User: The target is a bacterial zinc ribbon domain-containing protein, and the binder is a nanobody.

Target sequence: MGRKCQSCGMPLAKDENGGGSNKDGSTSTLYCSLCYQNGVFLHPDFSAKDMQDYCVEQLTKRGMPRFMAWIFTRGIPSLDRWKIAES

Starting nanobody: QVQLVESGGGLVQPRGSLRLSCAASGFTFKYHAMSWYRQAPGKEREMVSTILTNGDITNYSDSVKGRFTISRDNAKNTVYLHMNSLKPEDTAVYYCNAPSLLGEPWGQGTQVTVSS

What is the site like?

Reply: It spans target loops carrying Leu34 and Val40 through Phe46, and a helical stretch carrying Tyr54, Glu57 and Gln58. Numbering runs sequentially along each chain, not by an antibody scheme. Every structure and outcome here is computed, and none is measured.

User: The first trial changes nanobody Tyr31 to Met and Thr53 to Tyr. Tyr31 rests against target Phe46 and Tyr54. Thr53 touches target His43 and hydrogen-bonds to Asp45 and, backbone to backbone, Leu42. What happens?

Reply: Predicted binding is much weaker, with no reliable pose. Losing an aromatic contact or crowding the target loop could each be responsible. The starting design remains the incumbent, the best so far, on which each trial builds.

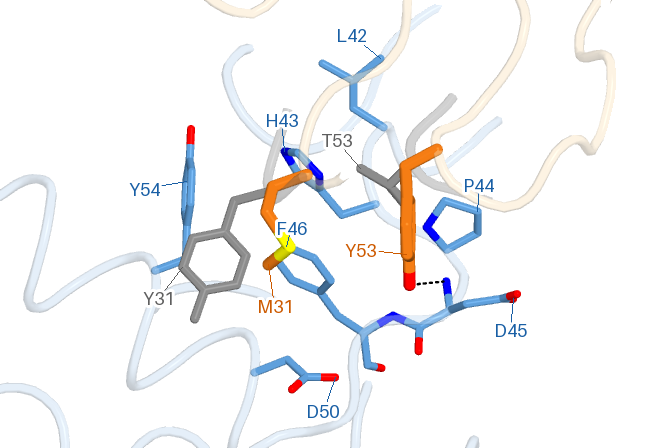
Tyr31 to Met and Thr53 to Tyr near target Asp45, Phe46 and Tyr54, with old side chains gray, new ones orange and target residues blue. Only one of the repeated predictions is pictured each time, with dashes for its possible hydrogen bonds; the text goes by what most predictions agree on, which may be fewer bonds.

User: What about Phe27 to Arg, Tyr31 to Trp and Leu102 to Val? Phe27 grazes target Glu57, while Leu102 touches target Leu34 and Gln58, hydrogen-bonding to the latter through its backbone.

Reply: The variant is predicted to bind more weakly. Its placement is uncertain, so contacts cannot explain the loss.

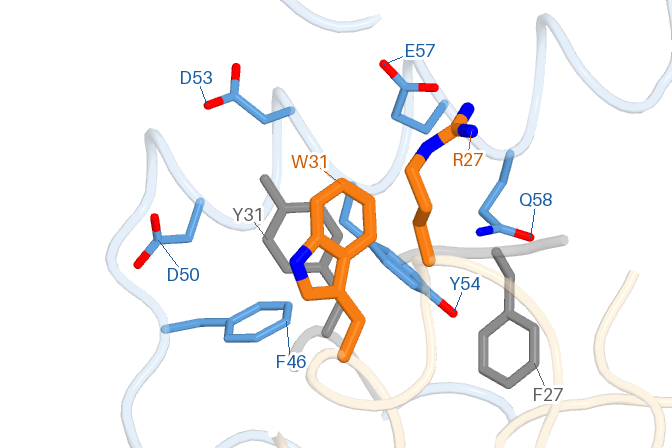
Tyr31 to Trp and Phe27 to Arg, with target Phe46, Tyr54 and Glu57.

User: Nanobody Thr28 hydrogen-bonds to target Glu57. How does Thr28 to Ile fare with Tyr31 to Ser and Leu102 to Asp?

Reply: Binding is computed to be far weaker, and no dependable pose emerges. Removing a hydrogen-bonding hydroxyl and two large packing side chains together probably costs too much.

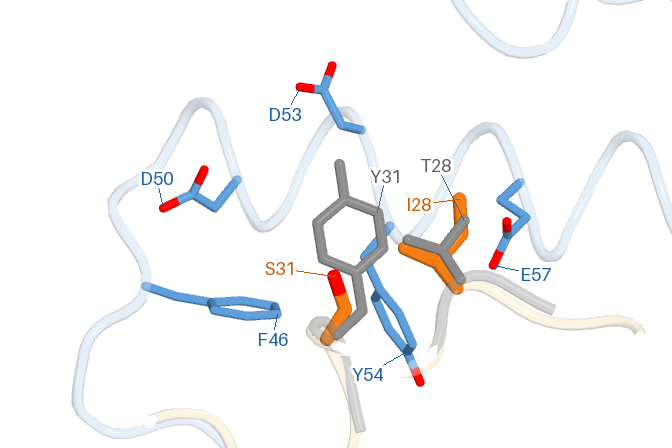
Tyr31 to Ser and Thr28 to Ile, overlaid on the earlier pose beside target Phe46, Tyr54 and Glu57.

User: And Leu52 to Trp with Leu102 to Phe? Leu52 lies against target Leu42 and Pro44.

Reply: This pair gives much weaker predicted binding, without a settled pose. Tryptophan may be too bulky for that loop surface, though this trial does not isolate it.

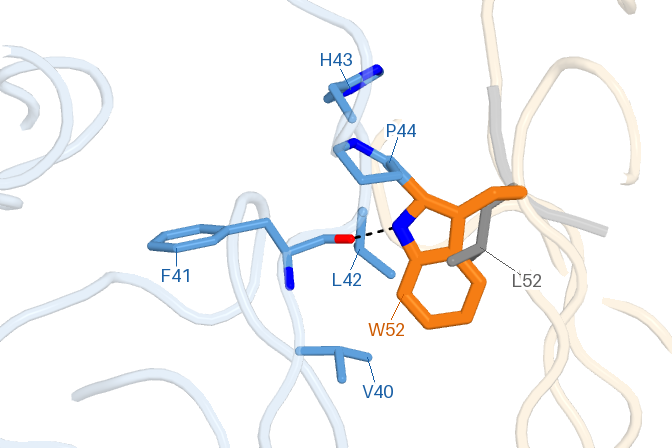
Leu52 to Trp beside target Leu42 and Pro44.

User: Next come Lys30 to Ile and Ser100 to Ile. Lys30 has no steady partner, and Ser100 makes a backbone hydrogen bond to target Tyr54.

Reply: Predicted binding weakens sharply, and the pose is unclear. A branched side chain may fit poorly where serine sits close to the target.

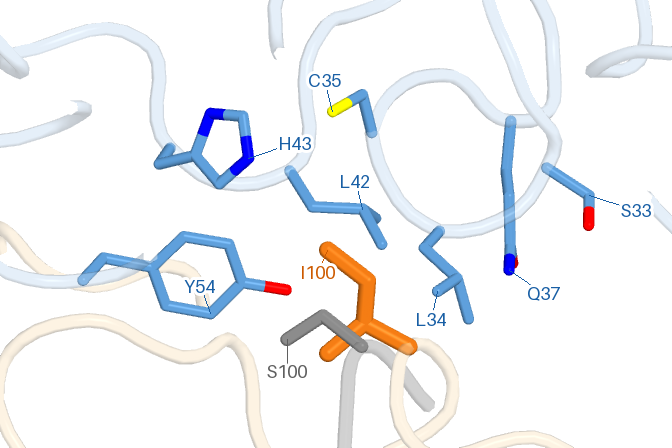
Ser100 to Ile, overlaid on the earlier pose near target Leu34, Leu42 and Tyr54.

User: What of Thr28 to Val and Asn54 to Arg? Asn54 contacts target Pro44 and Asp45.

Reply: Far weaker binding is predicted, with no trustworthy placement. Valine cannot replace threonine's hydroxyl, and arginine may be too long here despite the nearby acid.

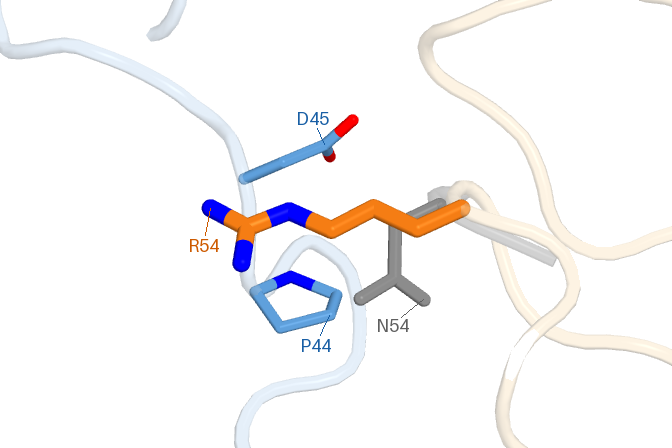
Asn54 to Arg beside target Pro44 and Asp45.

User: Nanobody Ala33 touches target Leu42. What follows from Ala33 to Ile with Ser100 to Gly?

Reply: Predicted binding is about the same, so the incumbent stays. Ile33 still touches target Leu42, Gly100 makes its backbone hydrogen bond to target Gln58 instead of Tyr54, and nanobody Leu102 leaves target Leu34. The contacts seem to shift without net benefit.

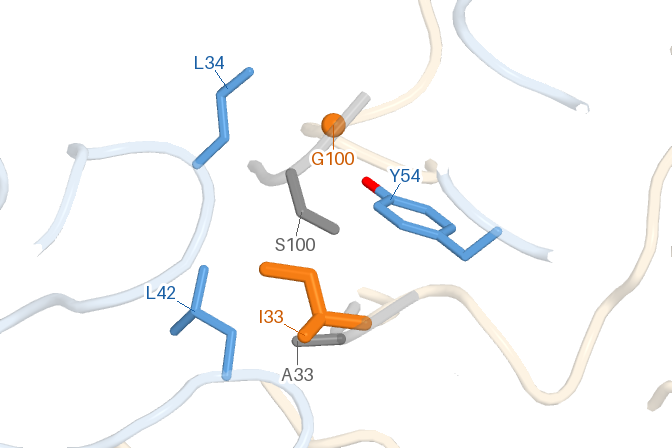
Ser100 to Gly and Ala33 to Ile, with target Leu34, Leu42 and Tyr54.

User: Suppose Ser100 to Gly comes with Thr53 to Met, replacing the partner of target Asp45.

Reply: Then predicted binding is much weaker, and no pose is convincing. Because the glycine is tolerated in the previous trial, suspicion falls on methionine, which is longer than threonine and lacks its hydroxyl.

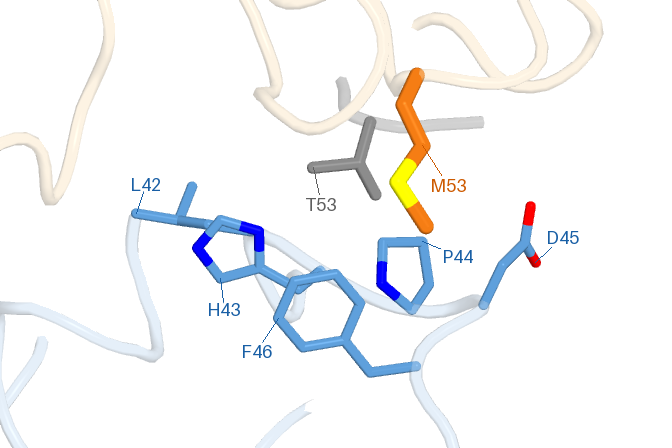
Thr53 to Met beside target Leu42, His43 and Asp45.

User: How about Tyr31 to Ala and Leu52 to Asp, at the contacts with the target's aromatic pair and its Leu42 and Pro44?

Reply: Modelled binding is far weaker, with the pose unresolved. Plausibly, alanine leaves the rings uncovered while aspartate brings a charge against nonpolar surface.

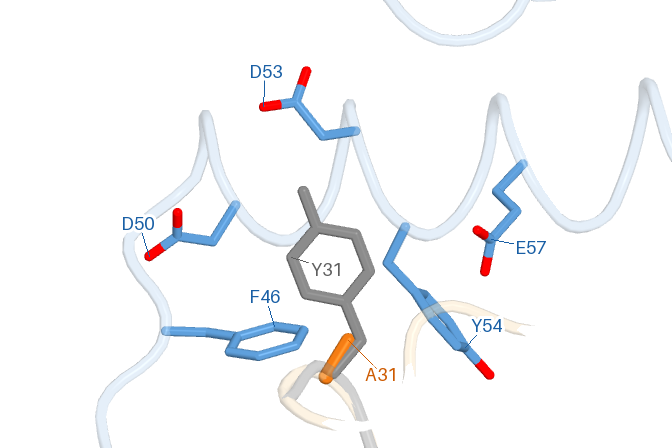
Tyr31 to Ala, overlaid on the earlier pose near target Phe46 and Tyr54.

User: Consider His32 to Tyr and Leu101 to Met. His32 leans on target Tyr54, and Leu101 only brushes target Gln58.

Reply: Predicted binding is stronger, and both mutations enter the incumbent. Tyr32 keeps the contact with target Tyr54, adds one with Gln58, and hydrogen-bonds to Glu57 and Gln58. Met101 remains marginal. Tyrosine's reach and hydroxyl seem to suit this polar helix face, although neither mutation is tested alone.

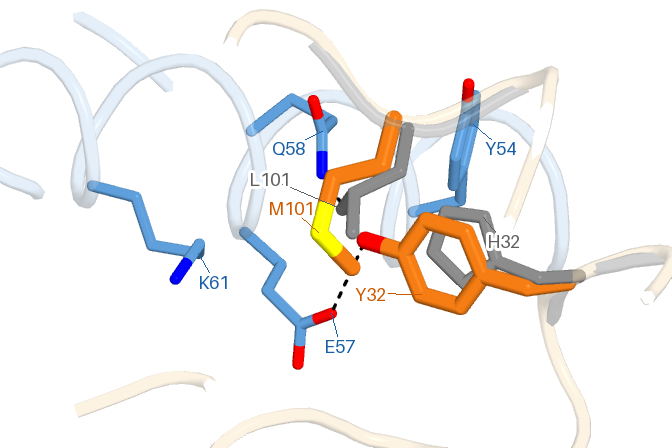
His32 to Tyr and Leu101 to Met, with target Tyr54, Glu57 and Gln58.

User: Now Tyr31 meets target Phe46, Asp53 and Tyr54, while Leu102 meets target Leu34 and Arg62 and keeps its backbone bond to Gln58. What do Tyr31 to Phe and Leu102 to Phe do?

Reply: They leave predicted binding essentially unchanged and are not adopted. Both phenylalanines keep the same partners, suggesting that the hydroxyl of Tyr31 is dispensable.

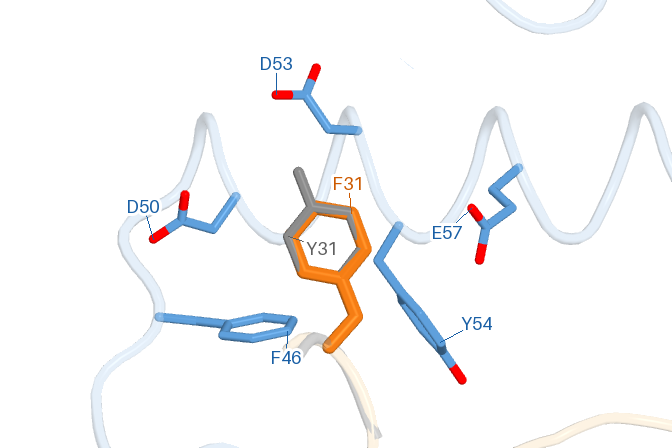
Tyr31 to Phe beside target Phe46, Asp53 and Tyr54.

User: And Thr28 to Ile, Thr53 to Val and Leu102 to Tyr? The threonines hydrogen-bond to target Glu57 and Asp45, respectively.

Reply: That combination is predicted to bind much more weakly and has no reliable pose. Depriving two acids of their hydroxyl partners is a likely cause, though the tyrosine may contribute.

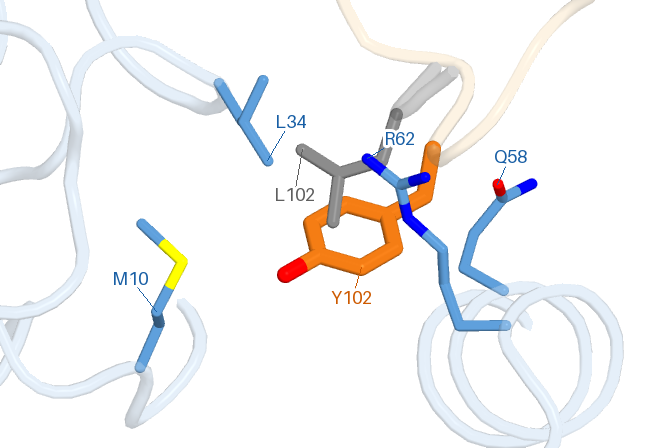
Leu102 to Tyr near target Leu34, Gln58 and Arg62.

User: What if Tyr31 to Phe and Leu102 to Phe come with Lys30 to Arg? Lys30 still lacks a steady contact.

Reply: Stronger binding is predicted, and all three carry forward. Arg30 forms a salt bridge with target Asp50. Phe31 keeps its partners, and Phe102 retains target Gln58 and Arg62 but not Leu34. Since the phenylalanines alone are neutral, the gain in this setting traces to arginine, whose broad charged tip probably reaches the acid better than lysine's.

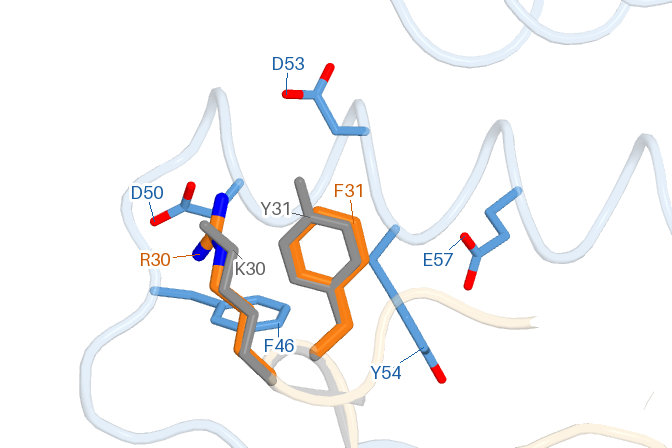
Tyr31 to Phe and Lys30 to Arg, with target Phe46, Asp50 and Tyr54.

User: Next are Leu52 to Ile and Ser100 to Asp. Leu52 still covers target Leu42 and Pro44, and Ser100 bonds to target Tyr54.

Reply: Predicted binding becomes far weaker. Ile52 keeps only target Pro44, and the backbone bond from position 100 moves to target Gln58. Despite added contacts with target Asp50 and Lys61, nanobody Gly26, Thr28 and Tyr32 lose hydrogen bonds to the helix. Altered branching or the new charge may shift the whole interface.

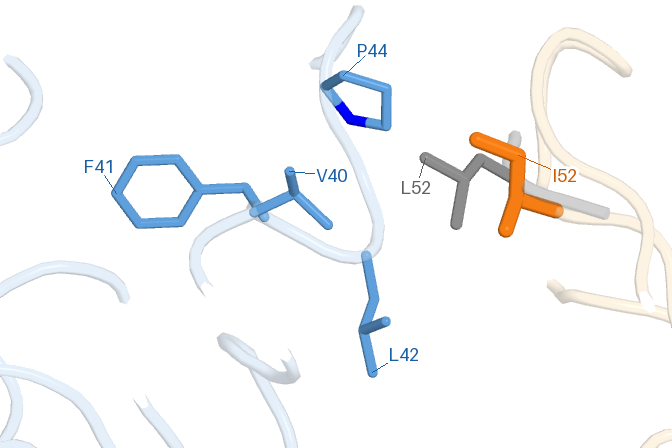
Leu52 to Ile beside target Leu42 and Pro44.

User: What about Ala33 to Tyr and Thr58 to Tyr? Ala33 sits on target Leu42, and Thr58 hardly reaches target Val40.

Reply: Together they make predicted binding stronger and join the incumbent. Tyr33 lies against target Leu42 and His43 and hydrogen-bonds to the Leu34 backbone. Tyr58 spreads across target Gln37, Asn38, Val40 and Leu42. Nanobody Thr53 loses its backbone bond to target Leu42, Ser100 now bonds to target Tyr54 through its side chain, and Phe102 gains target Lys61. Both rings appear to cover loop surface that small residues leave open, but their shares cannot be separated.

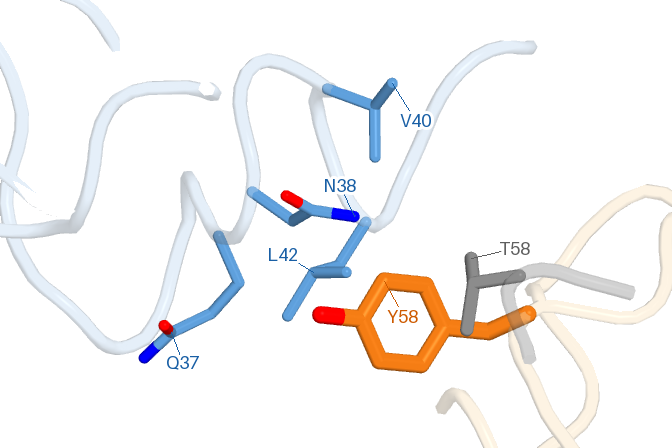
Thr58 to Tyr with target Gln37, Asn38, Val40 and Leu42.

User: How do Arg30 to His and Thr53 to Ile fare? Arg30 pairs with target Asp50, while Thr53 touches target His43 and Phe46 and bonds to Asp45.

Reply: Expected binding is much weaker, with no clear pose. Probably neither replacement can maintain the interaction with its acid.

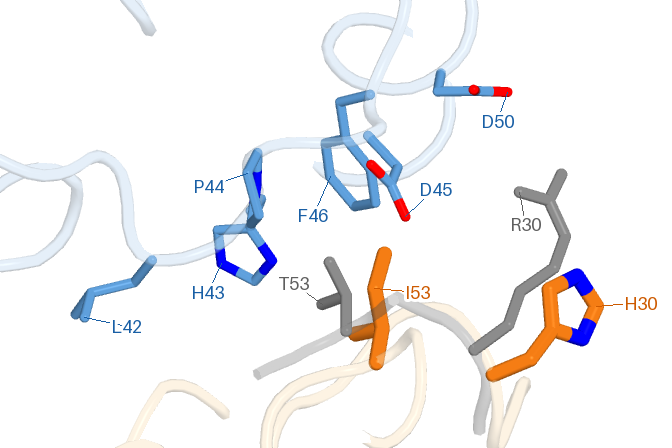
Thr53 to Ile and Arg30 to His near target His43, Asp45 and Asp50.

User: And Phe31 to Leu, Ser100 to Tyr and Phe102 to Lys? Phe31 contacts target Phe46, Asp53 and Tyr54, Ser100 bonds to that same tyrosine, and Phe102 engages target Gln58, Lys61 and Arg62.

Reply: The prediction is far weaker binding. Leu31 keeps its partners and adds target Asp50, but Tyr100 and Lys102 only skim the target, and nanobody Tyr33 and Tyr58 lose some loop contacts. Bulk at 100 may pry the surfaces apart, and the target's basic residues may repel Lys102.

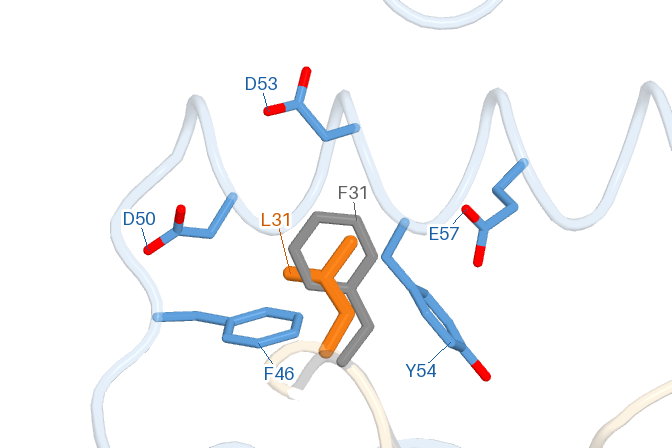
Phe31 to Leu beside target Phe46, Asp50 and Tyr54.

User: Which design is best overall?

Reply: The incumbent carrying Lys30 to Arg, Tyr31 to Phe, His32 to Tyr, Ala33 to Tyr, Thr58 to Tyr, Leu101 to Met and Leu102 to Phe. Its predicted binding is far stronger than the starting design's, with a confidently modelled interface.

Final sequence: QVQLVESGGGLVQPRGSLRLSCAASGFTFRFYYMSWYRQAPGKEREMVSTILTNGDIYNYSDSVKGRFTISRDNAKNTVYLHMNSLKPEDTAVYYCNAPSMFGEPWGQGTQVTVSS

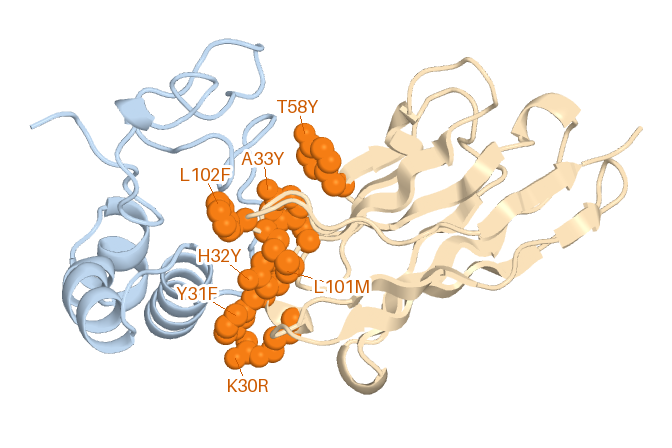
The whole final complex, with the target pale blue, the nanobody pale orange and side chains that differ from the start as orange spheres.

User: So what does this target want from a binder?

Reply: The predictions favor aromatic packing combined with polar partners for the target's acids. Toward the helix, that means Phe or Tyr at nanobody position 31, Tyr at 32 and Leu or Phe at 102. Toward the loops, it means tyrosines at 33 and 58, with Leu52 and Asn54 retained. Nanobody Thr28, Arg30 and Thr53 serve target Glu57, Asp50 and Asp45, respectively, and position 100 does best small and uncharged.

The predictions disfavor replacing either threonine with a hydrophobic residue, losing the ring at 31, reshaping Leu52, enlarging 100 or putting a charge at 102. These warnings are inferences, since each comes from mutations made in combination.